# Side-chain substitutions in a minibinder against a ribosome hibernation-promoting factor

The target is the HPF/YfiA-family ribosome hibernation-promoting factor of Thermithiobacillus, or possibly one domain of it.

Target sequence: MHLKITGQHLDLTEALKNYVNEKIGGVDQYFDNVIDAEVVLRQEKFRNSIEVTLFAAGQTLHAEAEDKDMYAAIDAASDKLERQVVRYKEKLTNHHPHHNLDKTQVTEL

Starting binder sequence: QSLRNRIFDFPHEAAPSLREADRARRRIRRKLDGIGEEAEERLYRVLERYQRVDVEALSREERRRLVDRFLAEVSAIYRAARAAQ

Here is the predicted structure of the unmutated complex.
């Protein structure tokens, strides 16, 4: 997949880029349908935040997190993203008639 | 603040593996909570010395020792700051 990383009000160091690639890019290990990912890292005073958007076939998944430690924020977003992927996969394998929502976008933080 | 981010970047720049970097960062994070401005200034000076090291020229073992020394200096500053309370 293609992973784009943007920094807002912070120096986007190689250390941070590598960490995002490992923690967010690692979604490929458990989710085959990812086309692209966009990650925004932002620092505002004492708050470090990350917003992740995954573009999969027919669906978009979102995760956000904040922490005083940017690396911890990335960890939290990765954990949230994994949970959203699990829920998405469960919907696909159930084939529930009244929930024919293959194209339903899931946005949960 | 930006000092905390720079301090967290160092183990991720210097450690020979991601897991070792993450472990070192978490130990540093626990010591930074509640630390005062005087101790933060000492940490900044420590960071400046360690950032001058050409990490890419070091072996994996040399990188481990460098990170261990950095952790020891952070720990010493933390202990001194707590003793002053």
């Amino acid at each position: 997949m293609h992973l784009k990383i943007t920094g807002q009000h912070l120096d986007l160091t190689e250390a941070l880029k590598n960490y995002v690639n490992e923690k967010i890019g690692g979604v490929d290990q458990y989710f085959d349908n990812v086309i692209d990912a966009e990650v925004v890292l932002r620092q505002e005073k004492f708050r470090n935040s990350i917003e992740v958007t995954l573009f999969a076939a027919g669906q978009t998944l979102h995760a956000e997190a904040e922490d005083k430690d940017m690396y911890a924020a990335i960890d939290a977003a990765s954990d949230k993203l994994e949970r959203q992927v699990v829920r998405y996969k469960e919907k696909l394998t159930n084939h529930h008639p009244h929930h024919n929502l293959d194209k339903t976008q899931v946005t949960e933080l | 603040q930006s000092l905390r981010n720079r301090i967290f970047d160092f183990p991720h720049e210097a450690a020979p593996s991601l897991r070792e970097a993450d472990r070192a960062r978490r130990r540093i994070r626990r010591k930074l909570d509640g630390i005062g401005e005087e101790a933060e200034e000492r940490l900044y000076r420590v960071l400046e010395r360690y950032q001058r090291v050409d990490v890419e020229a070091l072996s994996r073992e040399e990188r481990r020792r460098l990170v261990d020394r950095f952790l020891a200096e952070v720990s010493a500053i933390y202990r001194a700051a707590r003793a002053a309370q």

All structures and outcomes described here are computed predictions, not experimental measurements.

## 1. Binder position 8

After changing phenylalanine 8 to arginine, the modelled interface is far less stable than that of the starting design, our first baseline. Phe8, in the binder's first helix, rests against target Asp69 and Tyr71. The variant cannot be placed reliably, suggesting that a flexible, charged side chain replaces this nonpolar packing poorly.

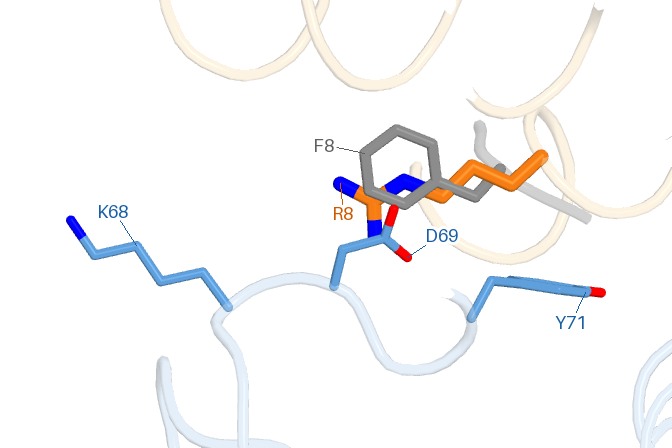
Phenylalanine 8 to arginine beside target Lys68, Asp69 and Tyr71, with the old side chain gray, the new one orange and target residues blue. Throughout, dashed lines are the polar contacts of just the one model drawn; the discussion ignores those that don't recur across predictions.

## 2. Binder position 9

Substituting aspartate 9 to leucine is predicted to hinder binding severely. In the baseline, this first-helix aspartate hydrogen-bonds to target Thr13 and Tyr71 and also packs against Thr13. Leucine's side chain cannot form hydrogen bonds, which may explain why no dependable binding mode emerges.

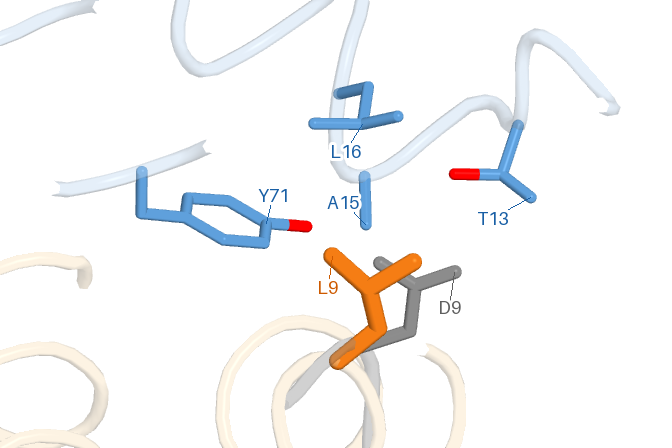
Aspartate 9 to leucine, overlaid on the baseline pose, near target Thr13, Ala15, Leu16 and Tyr71.

## 3. Binder position 9

With aspartate 9 changed to threonine, the computed association seems to deteriorate. The binder's placement is again uncertain. Threonine offers a hydroxyl, but it is uncharged and branched, so the bonds to target Thr13 and Tyr71 probably need a carboxylate's reach or charge.

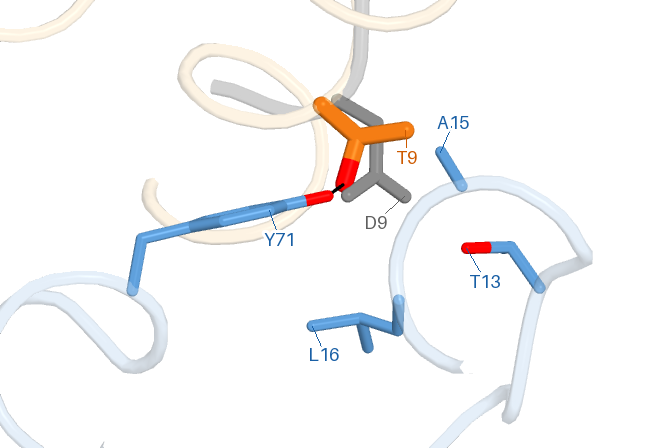
Aspartate 9 to threonine near target Thr13, Ala15, Leu16 and Tyr71.

## 4. Binder position 8

With the substitution of phenylalanine 8 to leucine, the binder is expected to bind about as tightly. Leucine keeps the packing against target Asp69 but loses that against Tyr71. A compact nonpolar group apparently suffices, although the baseline retains Phe8.

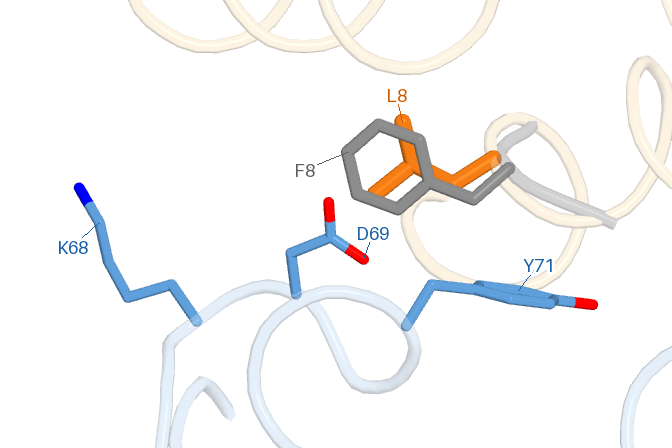
Phenylalanine 8 to leucine beside target Lys68, Asp69 and Tyr71.

## 5. Binder positions 12 and 25

Taken together, histidine 12 to alanine and arginine 25 to phenylalanine appear to disfavor predicted binding strongly. His12, in the first helix, packs against target Tyr19 and Tyr71. Arg25, in the second, forms salt bridges with target Asp69 and Asp75 and leans on Tyr71. The variant lacks both the histidine ring and the positive charge and has no reliable placement; either loss could be responsible.

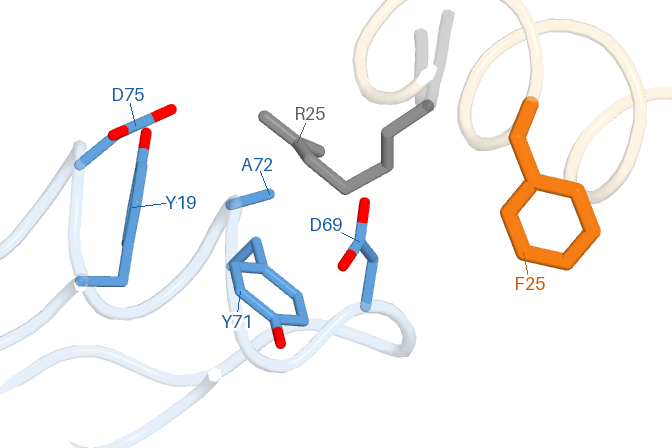
Arginine 25 to phenylalanine, overlaid on the baseline pose, near target Asp69, Tyr71 and Asp75.

## 6. Binder position 12

If we change histidine 12 to tyrosine, the prediction is tighter binding. The partners remain target Tyr19 and Tyr71, but the larger ring plausibly covers these aromatic side chains more fully. Tyr12 enters the baseline.

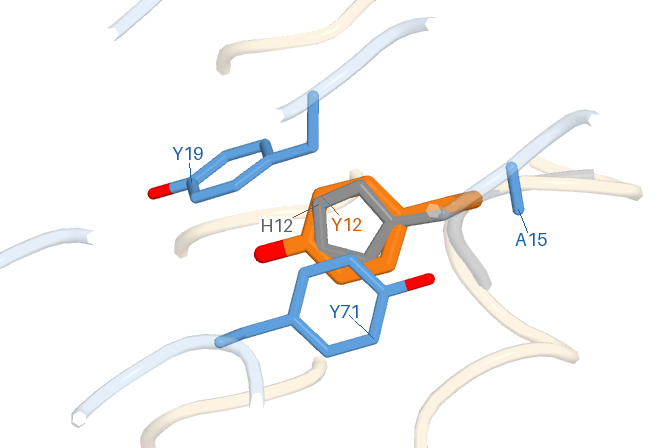
Histidine 12 to tyrosine beside target Ala15, Tyr19 and Tyr71.

## 7. Binder position 18

The modelled interface after changing leucine 18 to arginine is plausibly less stable. Leu18, in the second helix, packs against target Tyr19 and Glu22. Arginine forms a salt bridge with Glu22, but gives up the packing and approaches the like-charged target Lys23, probably a poor exchange. Elsewhere, binder Arg4 gains contact with target Phe46, while binder Asp22 and Asp33 lose their respective bonds to target Tyr19 and Lys68.

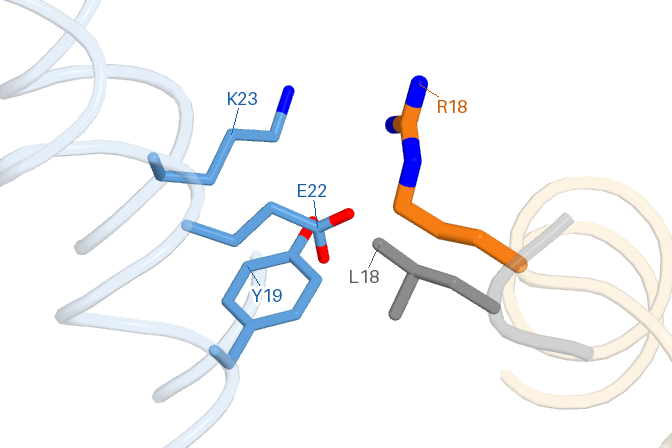
Leucine 18 to arginine near target Tyr19, Glu22 and Lys23.

## 8. Binder positions 8 and 12

Combining phenylalanine 8 to methionine with tyrosine 12 to phenylalanine hinders predicted binding. Met8 only grazes target Asp69 and Tyr71, whereas Phe12 still packs against Tyr19 and Tyr71. Binder Asp22 also loses its hydrogen bond to target Tyr19 and lies near the like-charged Asp75. Weaker packing at position 8 could matter, but so could the missing hydroxyl at position 12.

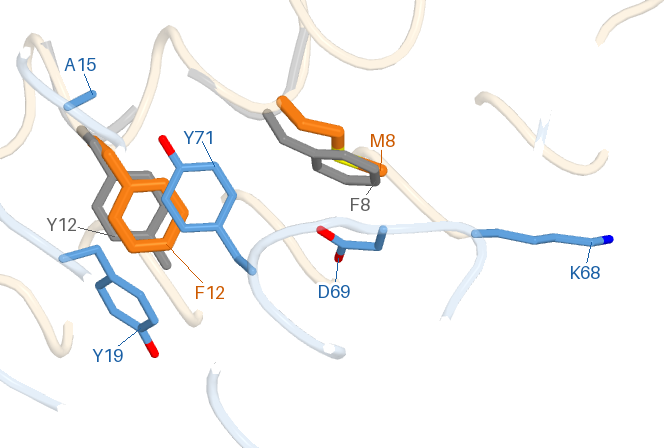
Phenylalanine 8 to methionine and tyrosine 12 to phenylalanine near target Tyr19, Asp69 and Tyr71.

## 9. Binder positions 8 and 25

With phenylalanine 8 changed to tryptophan and arginine 25 to tyrosine, the computed association seems to weaken. No trustworthy pose is found. Tryptophan may crowd target Asp69 and Tyr71, and tyrosine cannot form arginine's salt bridges, but this trial does not separate the effects.

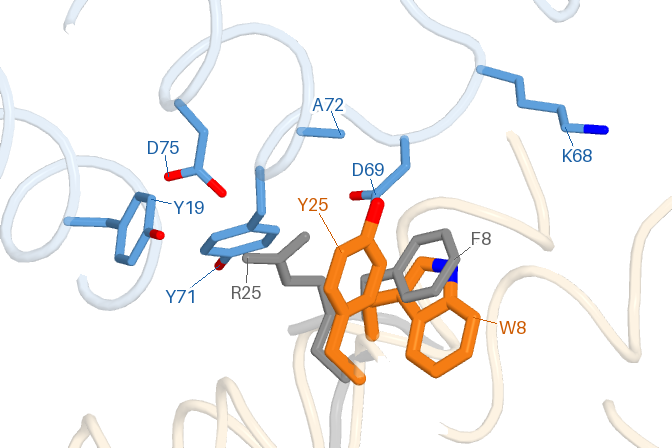
Phenylalanine 8 to tryptophan and arginine 25 to tyrosine, overlaid on the baseline pose, near target Asp69, Tyr71 and Asp75.

## 10. Binder position 18

With leucine 18 changed to methionine, the binder is expected to bind more tightly. Like leucine, methionine packs against target Tyr19 and Glu22. Its longer, unbranched chain may fit this surface better without bringing a charge near target Lys23. Met18 is carried forward.

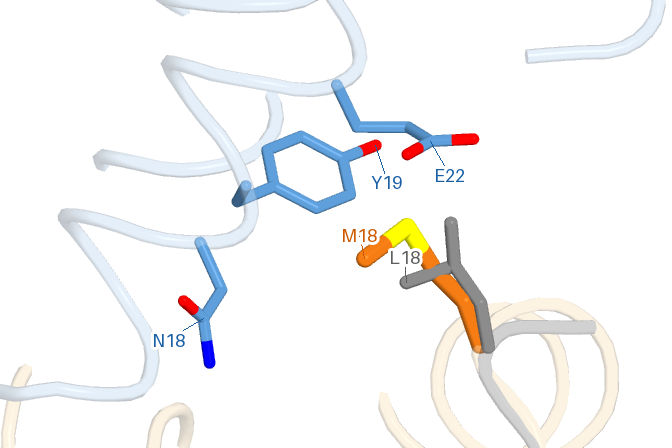
Leucine 18 to methionine beside target Asn18, Tyr19 and Glu22.

## 11. Binder position 22

On its own, aspartate 22 to serine appears to favor predicted binding. The second-helix aspartate hydrogen-bonds to target Tyr19, which serine only brushes, so that bond is evidently dispensable. The benefit may come from removing a negative charge near target Asp75. Ser22 joins the baseline.

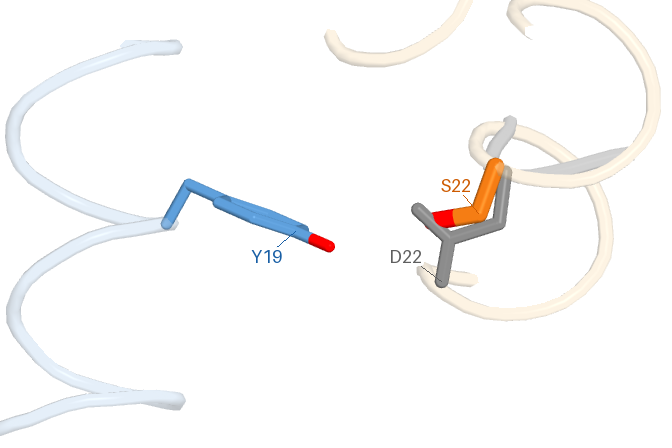
Aspartate 22 to serine beside target Tyr19.

## 12. Binder position 25

If we substitute arginine 25 to proline, we see much looser binding in the prediction. The variant has no credible placement. Proline cannot pair with target Asp69 and Asp75 and, lacking a backbone amide hydrogen, probably also distorts the second helix.

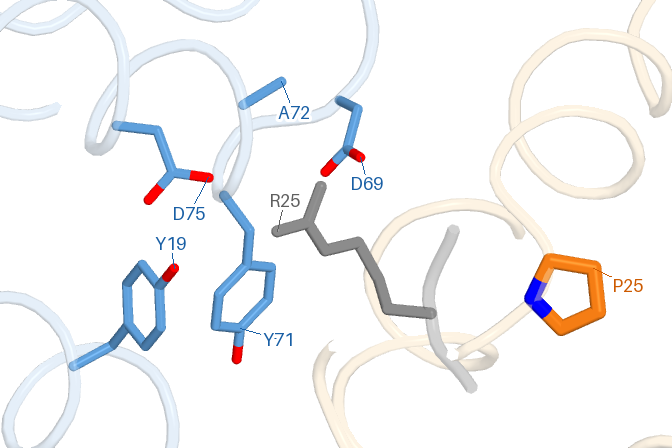
Arginine 25 to proline, overlaid on the baseline pose, near target Asp69, Tyr71 and Asp75.

## 13. Binder position 4

After changing arginine 4 to isoleucine, the modelled interface is about as stable as before. Either side chain, early in the first helix, makes only glancing contact with target Lys68, which may explain the tolerance. The baseline keeps Arg4.

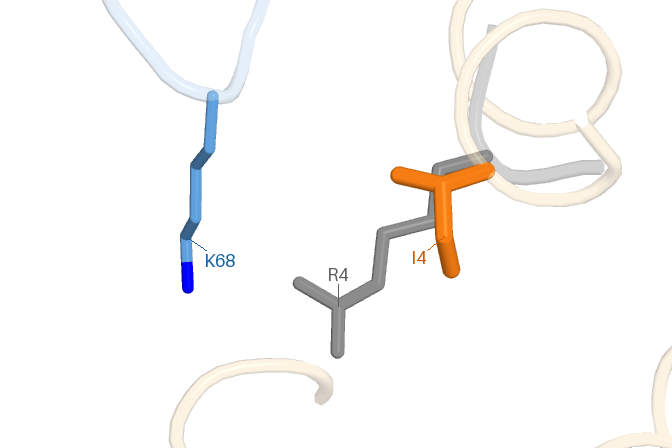
Arginine 4 to isoleucine beside target Lys68.

## 14. Binder positions 11 and 49

Pairing proline 11 to isoleucine with arginine 49 to glutamate is predicted to help binding. Neither position, in the first and third helices respectively, touches the target consistently before or after, so direct contacts do not explain the result. Elsewhere, binder Arg4 now packs against target Lys68 and Asp69, and binder Asn5 hydrogen-bonds to the backbone of target Met70. Binder Asp9 and Arg29 lose packing against target Ala15 and Asp69, respectively.

Removing proline may let the first helix settle differently, but neither substitution can be credited alone. Both enter the baseline.

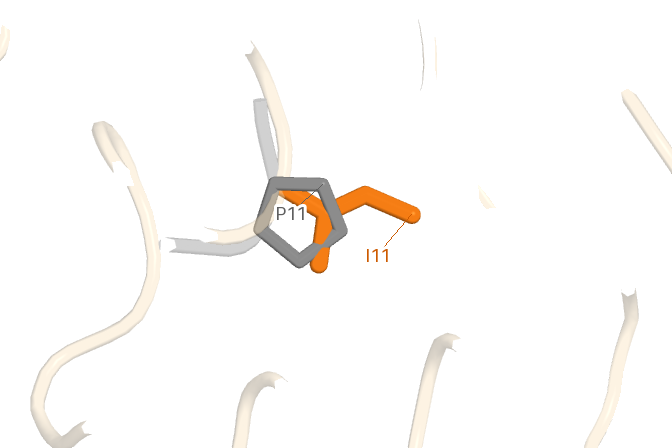
Proline 11 to isoleucine, with no target residue close enough to be drawn.

## 15. Binder position 29

With arginine 29 changed to alanine, the computed association seems to deteriorate. Arg29, in the second helix, forms salt bridges with target Asp67 and Asp69, whereas alanine makes no lasting contact. This acidic patch appears to reward a long, positive side chain.

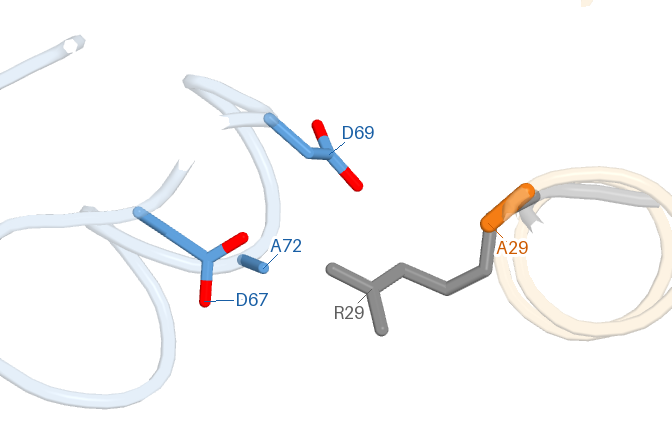
Arginine 29 to alanine near target Asp67, Asp69 and Ala72.

## 16. Binder position 25

With arginine 25 changed to tyrosine, this time alone, the binder is expected to bind less tightly. Tyrosine packs against target Asp69 and Tyr71 and hydrogen-bonds to Asp69 and the backbone of Ala72. Binder Arg4 meanwhile trades its packing against Asp69 for a salt bridge. These contacts apparently do not compensate for losing Arg25's charge pairing with Asp69 and Asp75.

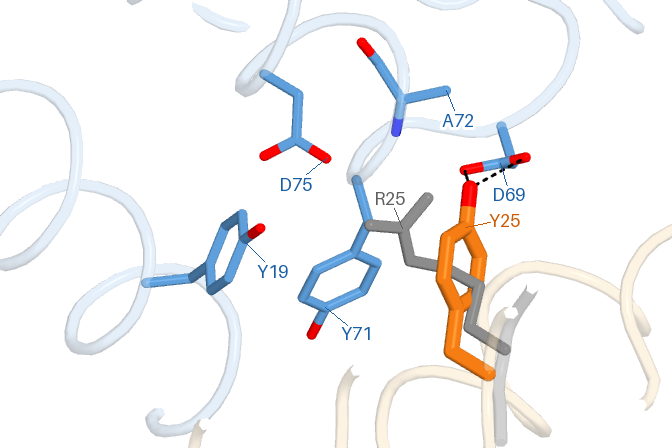
Arginine 25 to tyrosine near target Asp69, Tyr71, Ala72 and Asp75.

## 17. Binder position 5

Taken alone, asparagine 5 to aspartate appears to disfavor predicted binding sharply. Asn5, in the first helix, hydrogen-bonds to target Asn48 and the Met70 backbone. Aspartate bonds instead to target Gln43, which loses its bond to binder Ser2, while binder Ser22 gains one to target Tyr19. Although similar in shape to asparagine, aspartate cannot donate side-chain hydrogen bonds and adds negative charge near target Asp69; either could explain the decline.

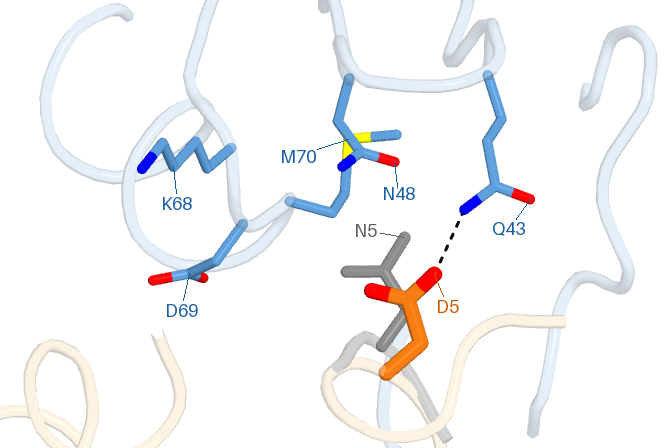
Asparagine 5 to aspartate near target Gln43, Asn48, Asp69 and Met70.

## What the target asks of a binder

The best design is the baseline established in trial 14, carrying Ile11, Tyr12, Met18, Ser22 and Glu49. It is predicted to bind far better than the starting design, with a confidently modelled interface.

Final binder sequence: QSLRNRIFDFIYEAAPSMREASRARRRIRRKLDGIGEEAEERLYRVLEEYQRVDVEALSREERRRLVDRFLAEVSAIYRAARAAQ

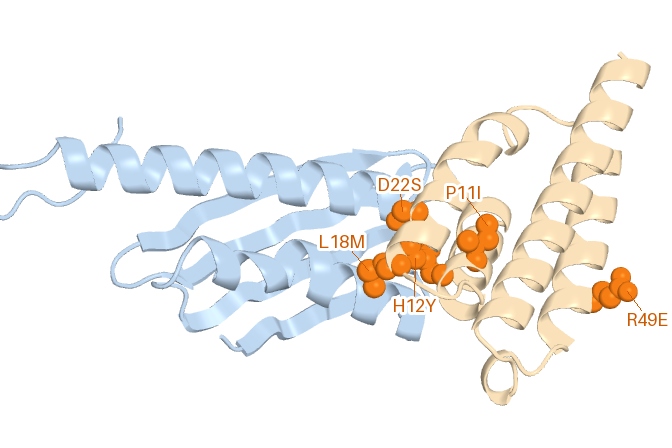
The final complex, with the target pale blue, the binder pale orange and side chains that differ from the start as orange spheres.

The predictions favor a binder that covers the target's tyrosines with aromatic and nonpolar groups. Tyrosine at binder position 12 spans Tyr19 and Tyr71, methionine at 18 lies against Asn18, Tyr19 and Glu22, and phenylalanine or leucine at 8 rests on Asp69. The acidic patch of target Asp67, Asp69 and Asp75 calls for arginines at binder positions 25 and 29, while serine is preferred to aspartate at 22.

The favored polar anchors are specific: binder Asn5 for target Asn48 and the Met70 backbone, and binder Asp9 for target Thr13 and Tyr71. Ile11 and Glu49 are supported only as a pair. The predictions argue against arginine at binder position 8 or 18, aspartate at 5, leucine or threonine at 9, and giving up the positive charge at 25 or 29, especially for a proline at 25.